Side-chain replacements in an antibody against a nucleotide pyrophosphohydrolase

The target was a nucleotide pyrophosphohydrolase: MESLNKILDTSFVAGLARDPKDVALKVGEESGELQSAILYNETMENVVNETSDIIISSVDCAFLYYRNKGFITKENFISLLEDSISKKVDKWYKKYVEDLE

The starting binder was an antibody Fv: VH: DVQLQESGPGLVKPSQSLSLTCSVTGYSITSGYYLSWIRQFPGNKLEWMGYIYSDGTKRFNPSLKSRFSITRDTSKNQFFLKLNSVTTEDTATYYCTRDSEDESGFYFWGQGTSVTVSS VL: DIQLTQTTSSLSASLGDRVTISCRASQDILKLLNWYQQKPDGTVKLLIYYASRLASGVPSRFTASGSGRDYSLAISNLEQEDIATYFCQQGLQLPATFGGGTKLEIK

Predicted structure:
Amino acid sequence: MESLNKILDTSFVAGLARDPKDVALKVGEESGELQSAILYNETMENVVNETSDIIISSVDCAFLYYRNKGFITKENFISLLEDSISKKVDKWYKKYVEDLE
Amino acid sequence: DVQLQESGPGLVKPSQSLSLTCSVTGYSITSGYYLSWIRQFPGNKLEWMGYIYSDGTKRFNPSLKSRFSITRDTSKNQFFLKLNSVTTEDTATYYCTRDSEDESGFYFWGQGTSVTVSS
Amino acid sequence: DIQLTQTTSSLSASLGDRVTISCRASQDILKLLNWYQQKPDGTVKLLIYYASRLASGVPSRFTASGSGRDYSLAISNLEQEDIATYFCQQGLQLPATFGGGTKLEIK
């Protein structure tokens, strides 16, 4: 995923001298901004931008967390995240398809 | 064409400090990636000693406690190992390494430099 | 620290054989397991990363698998150039740690 690579490249350049707890708090803030955008019927552009902020901040947070704990490269993290997303999406799709029968 | 080459003294006396240099060609050491020191003891056991990341952040193996440090000279594209208060148990072959963009792990290795700690 | 155990310290086989080298982690390492080849002259080469992915330039007769705590490297159709010591390594937790190595000899 080209966008995921760009996020991870930027996180990689931003480096390790950051606290994952601070980035995790930013994820919470961005989630609240999306909730507000939906509840108050804000513009479609605002909804997409807040969704993007959640994706960016949560990917950055997780990559930073892994790099603080281990020897984690971009390729390591892409592999872990893609495997996790794939399994979770398959489970979600299967639930809906099977329930419709 | 990323290349790493270790250099330094092959013999160090107990209680002295060991200093080694890794000379890096083919990329700038501030442009991403982990630069690590790994040593191999007699009997083949490998030990990761620590890394310096491109932003200058460092992480060290707790087994080395405060004896070990990594520094760098970005103008010479070199990074350095310093190990204080050495004993015969620090006798090993020392490697410098870098990860890769497309693979994980320690992809680029220097040739290794043998260090003996002896009176 | 995460310990990696390679229970076989040395292994003898004939040219053309298939051999398997095992590595067991002290805990689940989420496939963050690499394999390295160290030739007798001391040169080290990454063979496998993320448990099963072949590094660039590595012959396809090298394969690997595993998940959780249990991992293996297989070498098919052994060649003389495969005389080496093979190490596994985990990167999930610092410090990065290596298995004790498995020395392969060809009779």

The modelled site comprised the target loops Gly15 to Ala17 and Gly70 to Thr73, with their flanking helices. Both antibody chains surrounded target Phe71, while VH also covered Phe12 and Leu16, and VL reached Leu80. Antibody residues are marked VH or VL and numbered sequentially along each chain; unmarked residues are the target's.

All structures and binding outcomes here were computed, not measured. Each candidate was made from the template, the best design up to that point.

The first candidate, VL Leu30 to Ile in CDR-L1, came out ahead in the prediction. Leucine had only grazed Tyr66 and Leu80, whereas isoleucine settled against Leu80, suggesting that its branching suited this hydrophobic patch. Elsewhere, VH Ser104 gained a hydrogen bond to Thr73 and VL Arg53 lost its salt bridge to Glu75. This candidate became the template.

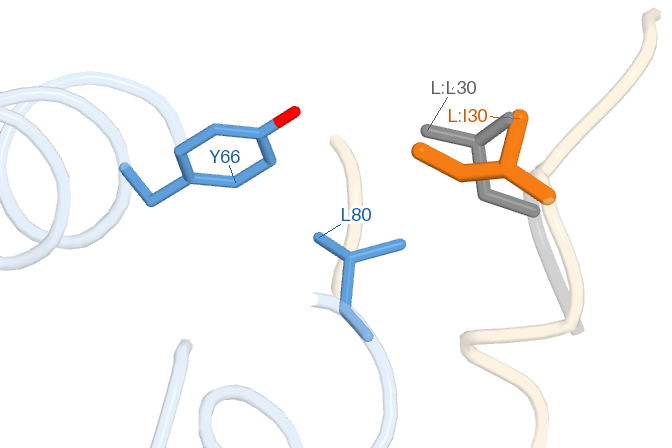
VL Leu30 to Ile near Tyr66 and Leu80, with the old side chain gray, the new one orange and target residues blue. Dashes in these pictures mark polar contacts in a single prediction; the text follows the consensus of the predictions, so the two can differ.

VL Ile30 to Phe with VL Gln93 to Ser fell far behind. The bulkier ring kept only a glancing contact with Leu80, and the VH Ser104 hydrogen bond to Thr73 disappeared. In CDR-L3, serine brushed Lys69 and Gly70 as glutamine had. Poorer packing at VL position 30 was a plausible cause, though neither replacement was tested alone.

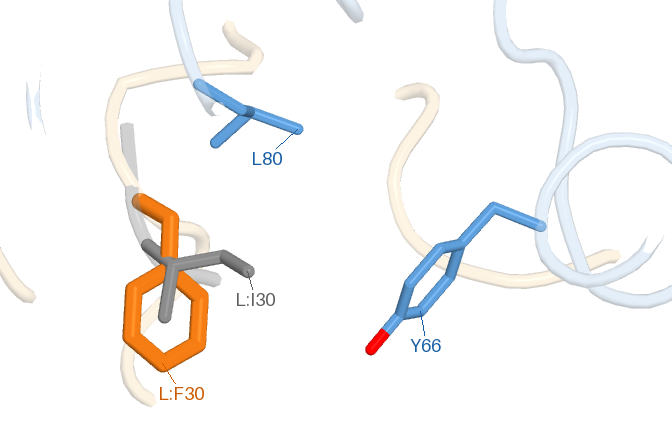
VL Ile30 to Phe beside Tyr66 and Leu80.

VH Gly105 to Asp in CDR-H3 came out far behind. Glycine had lain lightly against Phe71 and Thr73, and with aspartate the antibody could not be placed reliably. There may have been no room for a charged side chain so near the aromatic ring.

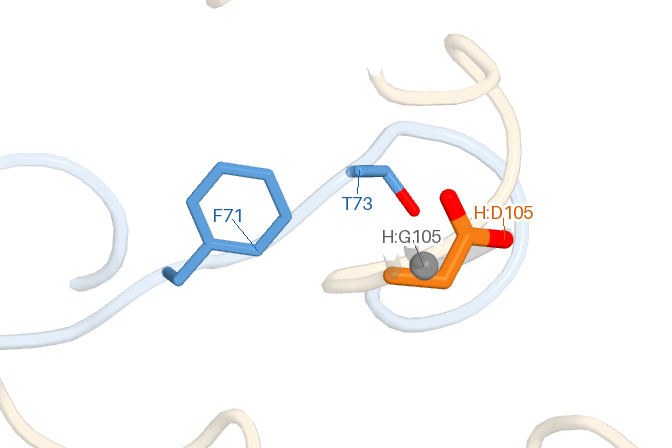
VH Gly105 to Asp, overlaid on the template's pose, with Phe71 and Thr73.

Combining VH Tyr34 to Leu with VH Tyr51 to Met put the candidate far behind. In CDR-H1, VH Tyr34 had contacted Arg67, Phe71 and Thr73 and hydrogen-bonded to the Ile72 backbone. In CDR-H2, VH Tyr51 had bridged Leu16 and Phe71. No dependable complex emerged, perhaps because aliphatic side chains could not reproduce the broad ring surfaces around Phe71.

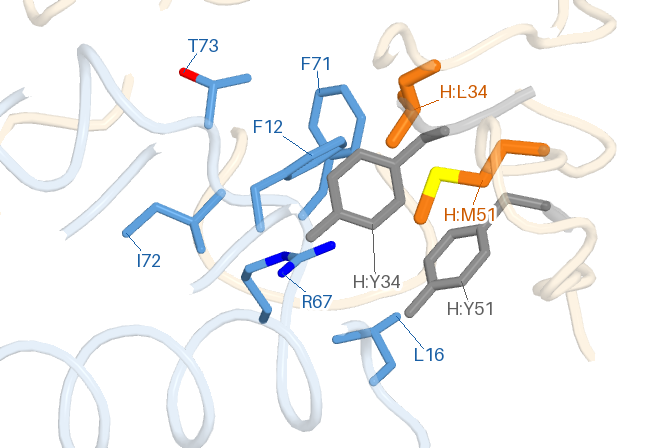
VH Tyr34 to Leu and VH Tyr51 to Met among Leu16, Arg67, Phe71, Ile72 and Thr73.

VL Gly91 to Leu in CDR-L3 finished behind the template. The backbone hydrogen bond with Phe71 survived, leucine added packing against that residue, and VH Ser104 gained contact with Asn76. These contacts did not explain the setback.

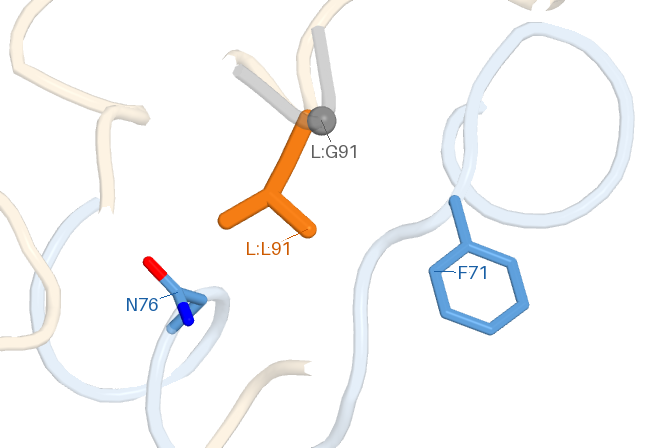
VL Gly91 to Leu with Phe71 and Asn76.

The prediction placed VH Tyr51 to Leu with VL Ala96 to Phe far behind. The tyrosine had rested against Leu16 and Phe71, and the CDR-L3 alanine had just reached Phe71. The new binding geometry was uncertain. Removing a ring on one side of Phe71 and adding one on another may have distorted its pocket.

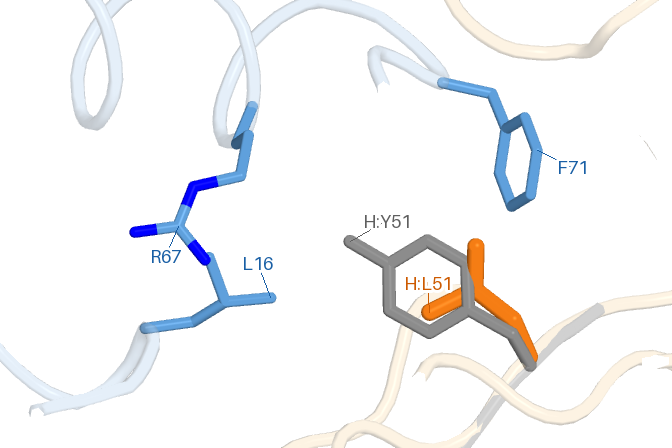
VH Tyr51 to Leu, overlaid on the template's pose, with Leu16, Arg67 and Phe71.

VH Tyr34 to Ile with VH Phe106 to Tyr also landed far behind. Both original rings had lined the Phe71 pocket, and the candidate had no trustworthy placement. Either the loss of the CDR-H1 tyrosine or an extra hydroxyl in hydrophobic surroundings could have been responsible.

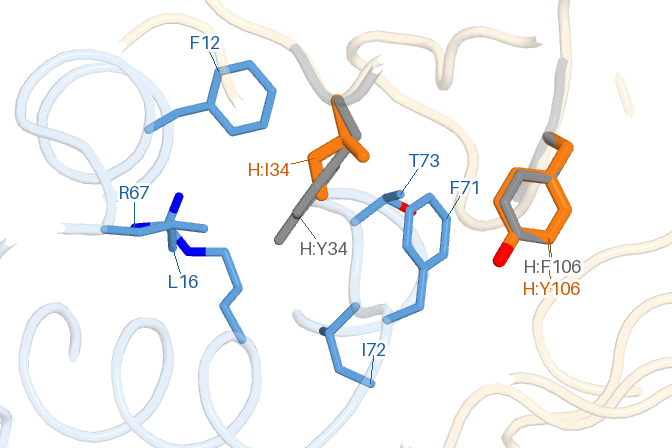
VH Tyr34 to Ile and VH Phe106 to Tyr, overlaid on the template's pose, near Arg67, Phe71, Ile72 and Thr73.

With VH Thr57 to Val and VL Leu92 to Gly, the candidate came out behind. Valine kept threonine's contact with Leu16 and added Ala17, while glycine, like leucine, only skimmed the Lys69 region. VH Ser104 lost its hydrogen bond to Thr73. A more flexible CDR-L3 might have outweighed the added packing.

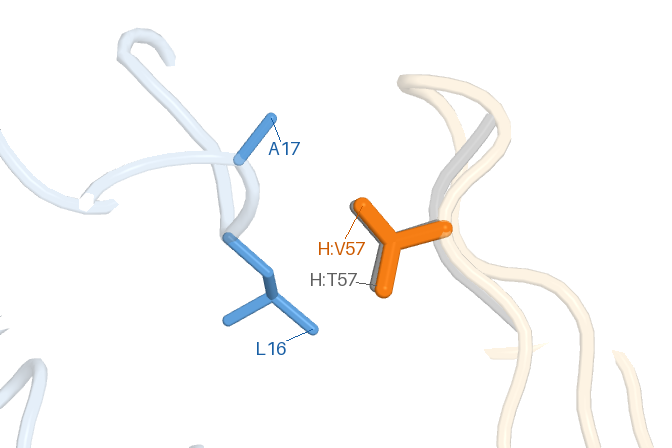
VH Thr57 to Val beside Leu16 and Ala17.

VH Arg59 to Lys with VH Phe106 to Leu came out about level. Lysine hydrogen-bonded to the backbone of Asn68, which arginine had scarcely reached in this template. Leucine maintained the packing against Phe71, suggesting that a ring was dispensable there, at least in this pairing. The template stayed unchanged.

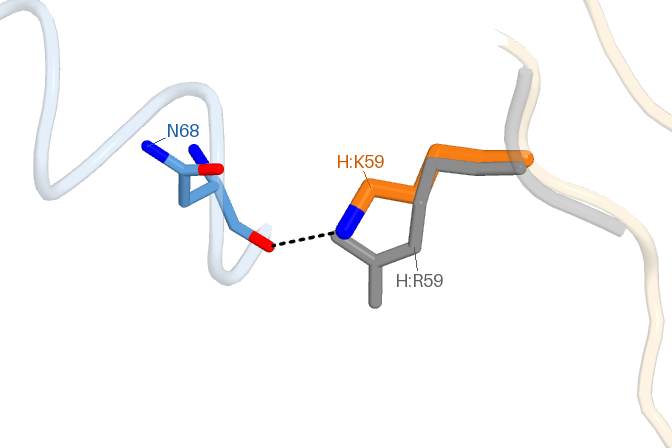
VH Arg59 to Lys next to Asn68.

VH Tyr53 to Phe with VH Asp99 to Ile moved ahead in the prediction. In CDR-H2, phenylalanine gave up the hydrogen bonds to Arg67 and the Phe12 backbone, but still covered Phe12, Gly15 and Leu16 and now leaned against Arg67. In CDR-H3, isoleucine retained aspartate's contact with Thr73 and reached Phe71. VH Tyr34 exchanged its hydrogen bond to Ile72 for one to Arg67. Less polar side chains seemed to suit this hydrophobic surface, and both entered the template.

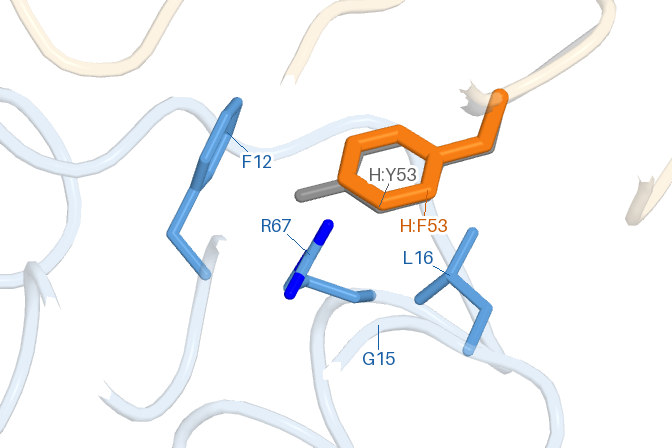
VH Tyr53 to Phe among Phe12, Gly15, Leu16 and Arg67.

VH Asp55 to Phe with VH Ser100 to Ala dropped far behind. The CDR-H2 aspartate had hydrogen-bonded to the backbone of Leu16 and Ala17, whereas the CDR-H3 serine had merely brushed Phe12. The complex could no longer be modelled with confidence, plausibly because phenylalanine could not supply those bonds.

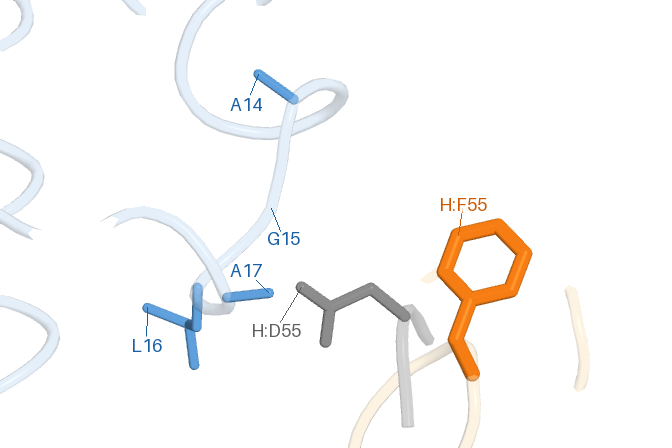
VH Asp55 to Phe beside Ala14, Gly15, Leu16 and Ala17.

The candidate carrying VH Arg59 to Tyr and VH Ile99 to Val came out behind. Arginine had hydrogen-bonded to Asn68 in this template, but tyrosine found no lasting partner. Valine still met Phe71 and Thr73, although VL Ala96 lost its packing against Phe71. The missing bond or a looser pocket could have accounted for the result.

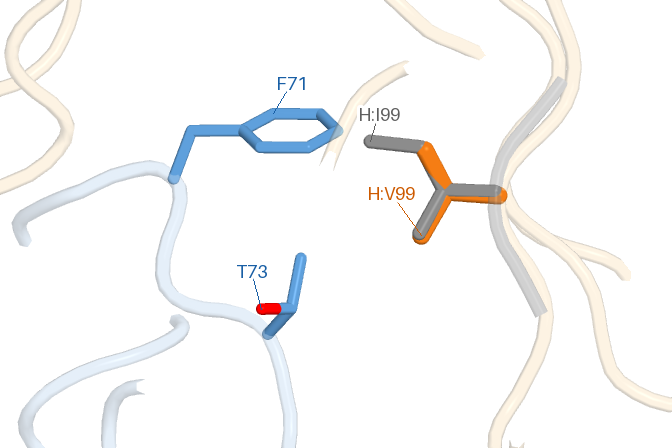
VH Ile99 to Val with Phe71 and Thr73.

The reversion VH Phe53 to Tyr fell behind. The hydroxyl restored the hydrogen bonds to Arg67 and the Phe12 backbone, but the ring's packing against Arg67 and the VH Tyr34 bond to that residue were lost. This isolated a predicted preference for phenylalanine in this template, possibly because the two tyrosines competed for Arg67.

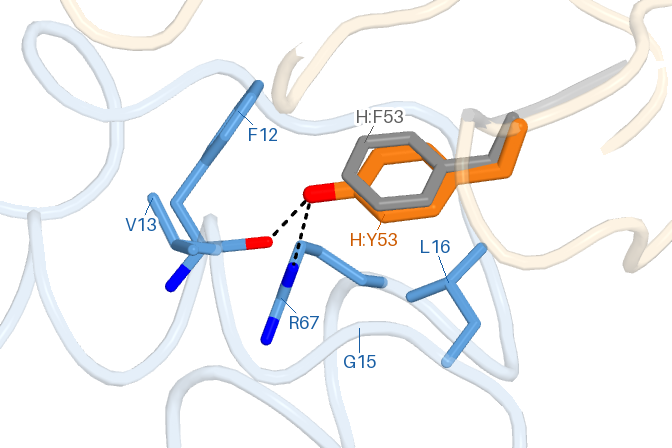
VH Phe53 to Tyr among Phe12, Gly15, Leu16 and Arg67.

VH Tyr33 to Met with VH Ser100 to Leu ended far behind. Both original residues had lightly touched Phe12, and neither replacement held a steady contact. Packing of VH Phe53 against Arg67 and VH Ile99 against Thr73 also vanished, so these peripheral positions may have helped to shape the contacting loops.

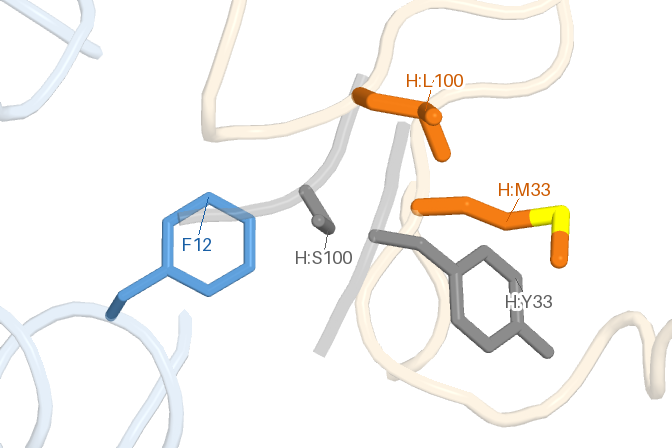
VH Tyr33 to Met and VH Ser100 to Leu near Phe12.

The prediction put VH Ser100 to Thr with VL Arg53 to Lys ahead. Threonine grazed Phe12 as serine had, and in CDR-L2 lysine preserved arginine's packing and hydrogen bond with Ser79. The unchanged contacts offered no explanation. Both replacements were carried forward.

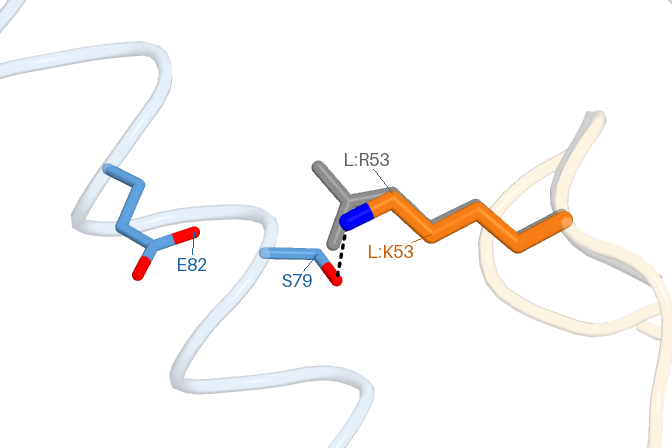
VL Arg53 to Lys beside Ser79 and Glu82.

VH Phe53 to Trp with VH Asp55 to Ser came out far behind. Tryptophan kept Phe12 but lost Gly15, Leu16 and Arg67, and serine did not maintain the backbone bonds to Leu16 and Ala17. CDR-H2 appeared to have released this target loop, and a new salt bridge from VH Asp102 to Lys74 did not compensate.

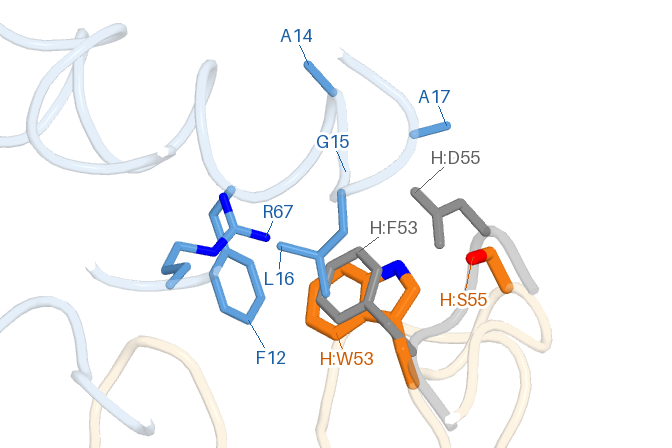
VH Phe53 to Trp and VH Asp55 to Ser among Phe12, Gly15, Leu16, Ala17 and Arg67.

The best design combined VH Tyr53 to Phe, VH Asp99 to Ile, VH Ser100 to Thr, VL Leu30 to Ile and VL Arg53 to Lys. It came out far ahead of the start in the prediction, with a confidently modelled interface.

Its sequence was: VH: DVQLQESGPGLVKPSQSLSLTCSVTGYSITSGYYLSWIRQFPGNKLEWMGYIFSDGTKRFNPSLKSRFSITRDTSKNQFFLKLNSVTTEDTATYYCTRITEDESGFYFWGQGTSVTVSS VL: DIQLTQTTSSLSASLGDRVTISCRASQDIIKLLNWYQQKPDGTVKLLIYYASKLASGVPSRFTASGSGRDYSLAISNLEQEDIATYFCQQGLQLPATFGGGTKLEIK

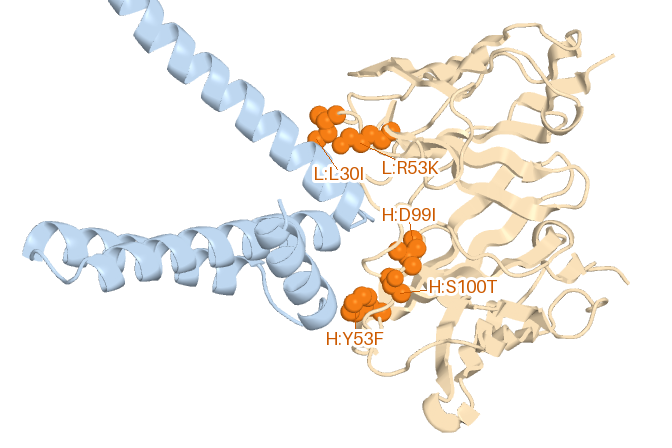
The final complex, with the target pale blue, the antibody pale orange and the replaced side chains as orange spheres.

The predictions favored a hydrophobic pocket around Phe71, built from aromatic VH Tyr34 and VH Tyr51, nonpolar VH Ile99, and Phe or possibly Leu at VH position 106. Backbone hydrogen bonds from VL Gly91 and VL Leu94 held the same stretch of target. Near Phe12 and Leu16, they favored phenylalanine at VH position 53 beside the backbone-binding VH Asp55. At the edges, they preferred branched VL Ile30 against Leu80, Arg or Lys at VH position 59 facing Asn68, and VL Lys53 at Ser79 together with VH Thr100.

They disfavored enlarging VH Gly105 to Asp or VL Gly91 to Leu, as well as every pairing that removed VH Tyr34, VH Tyr51 or VH Asp55 or put a bulky residue at VH position 100 or VL position 96. Extra contacts or hydrogen bonds alone did not ensure better predicted binding.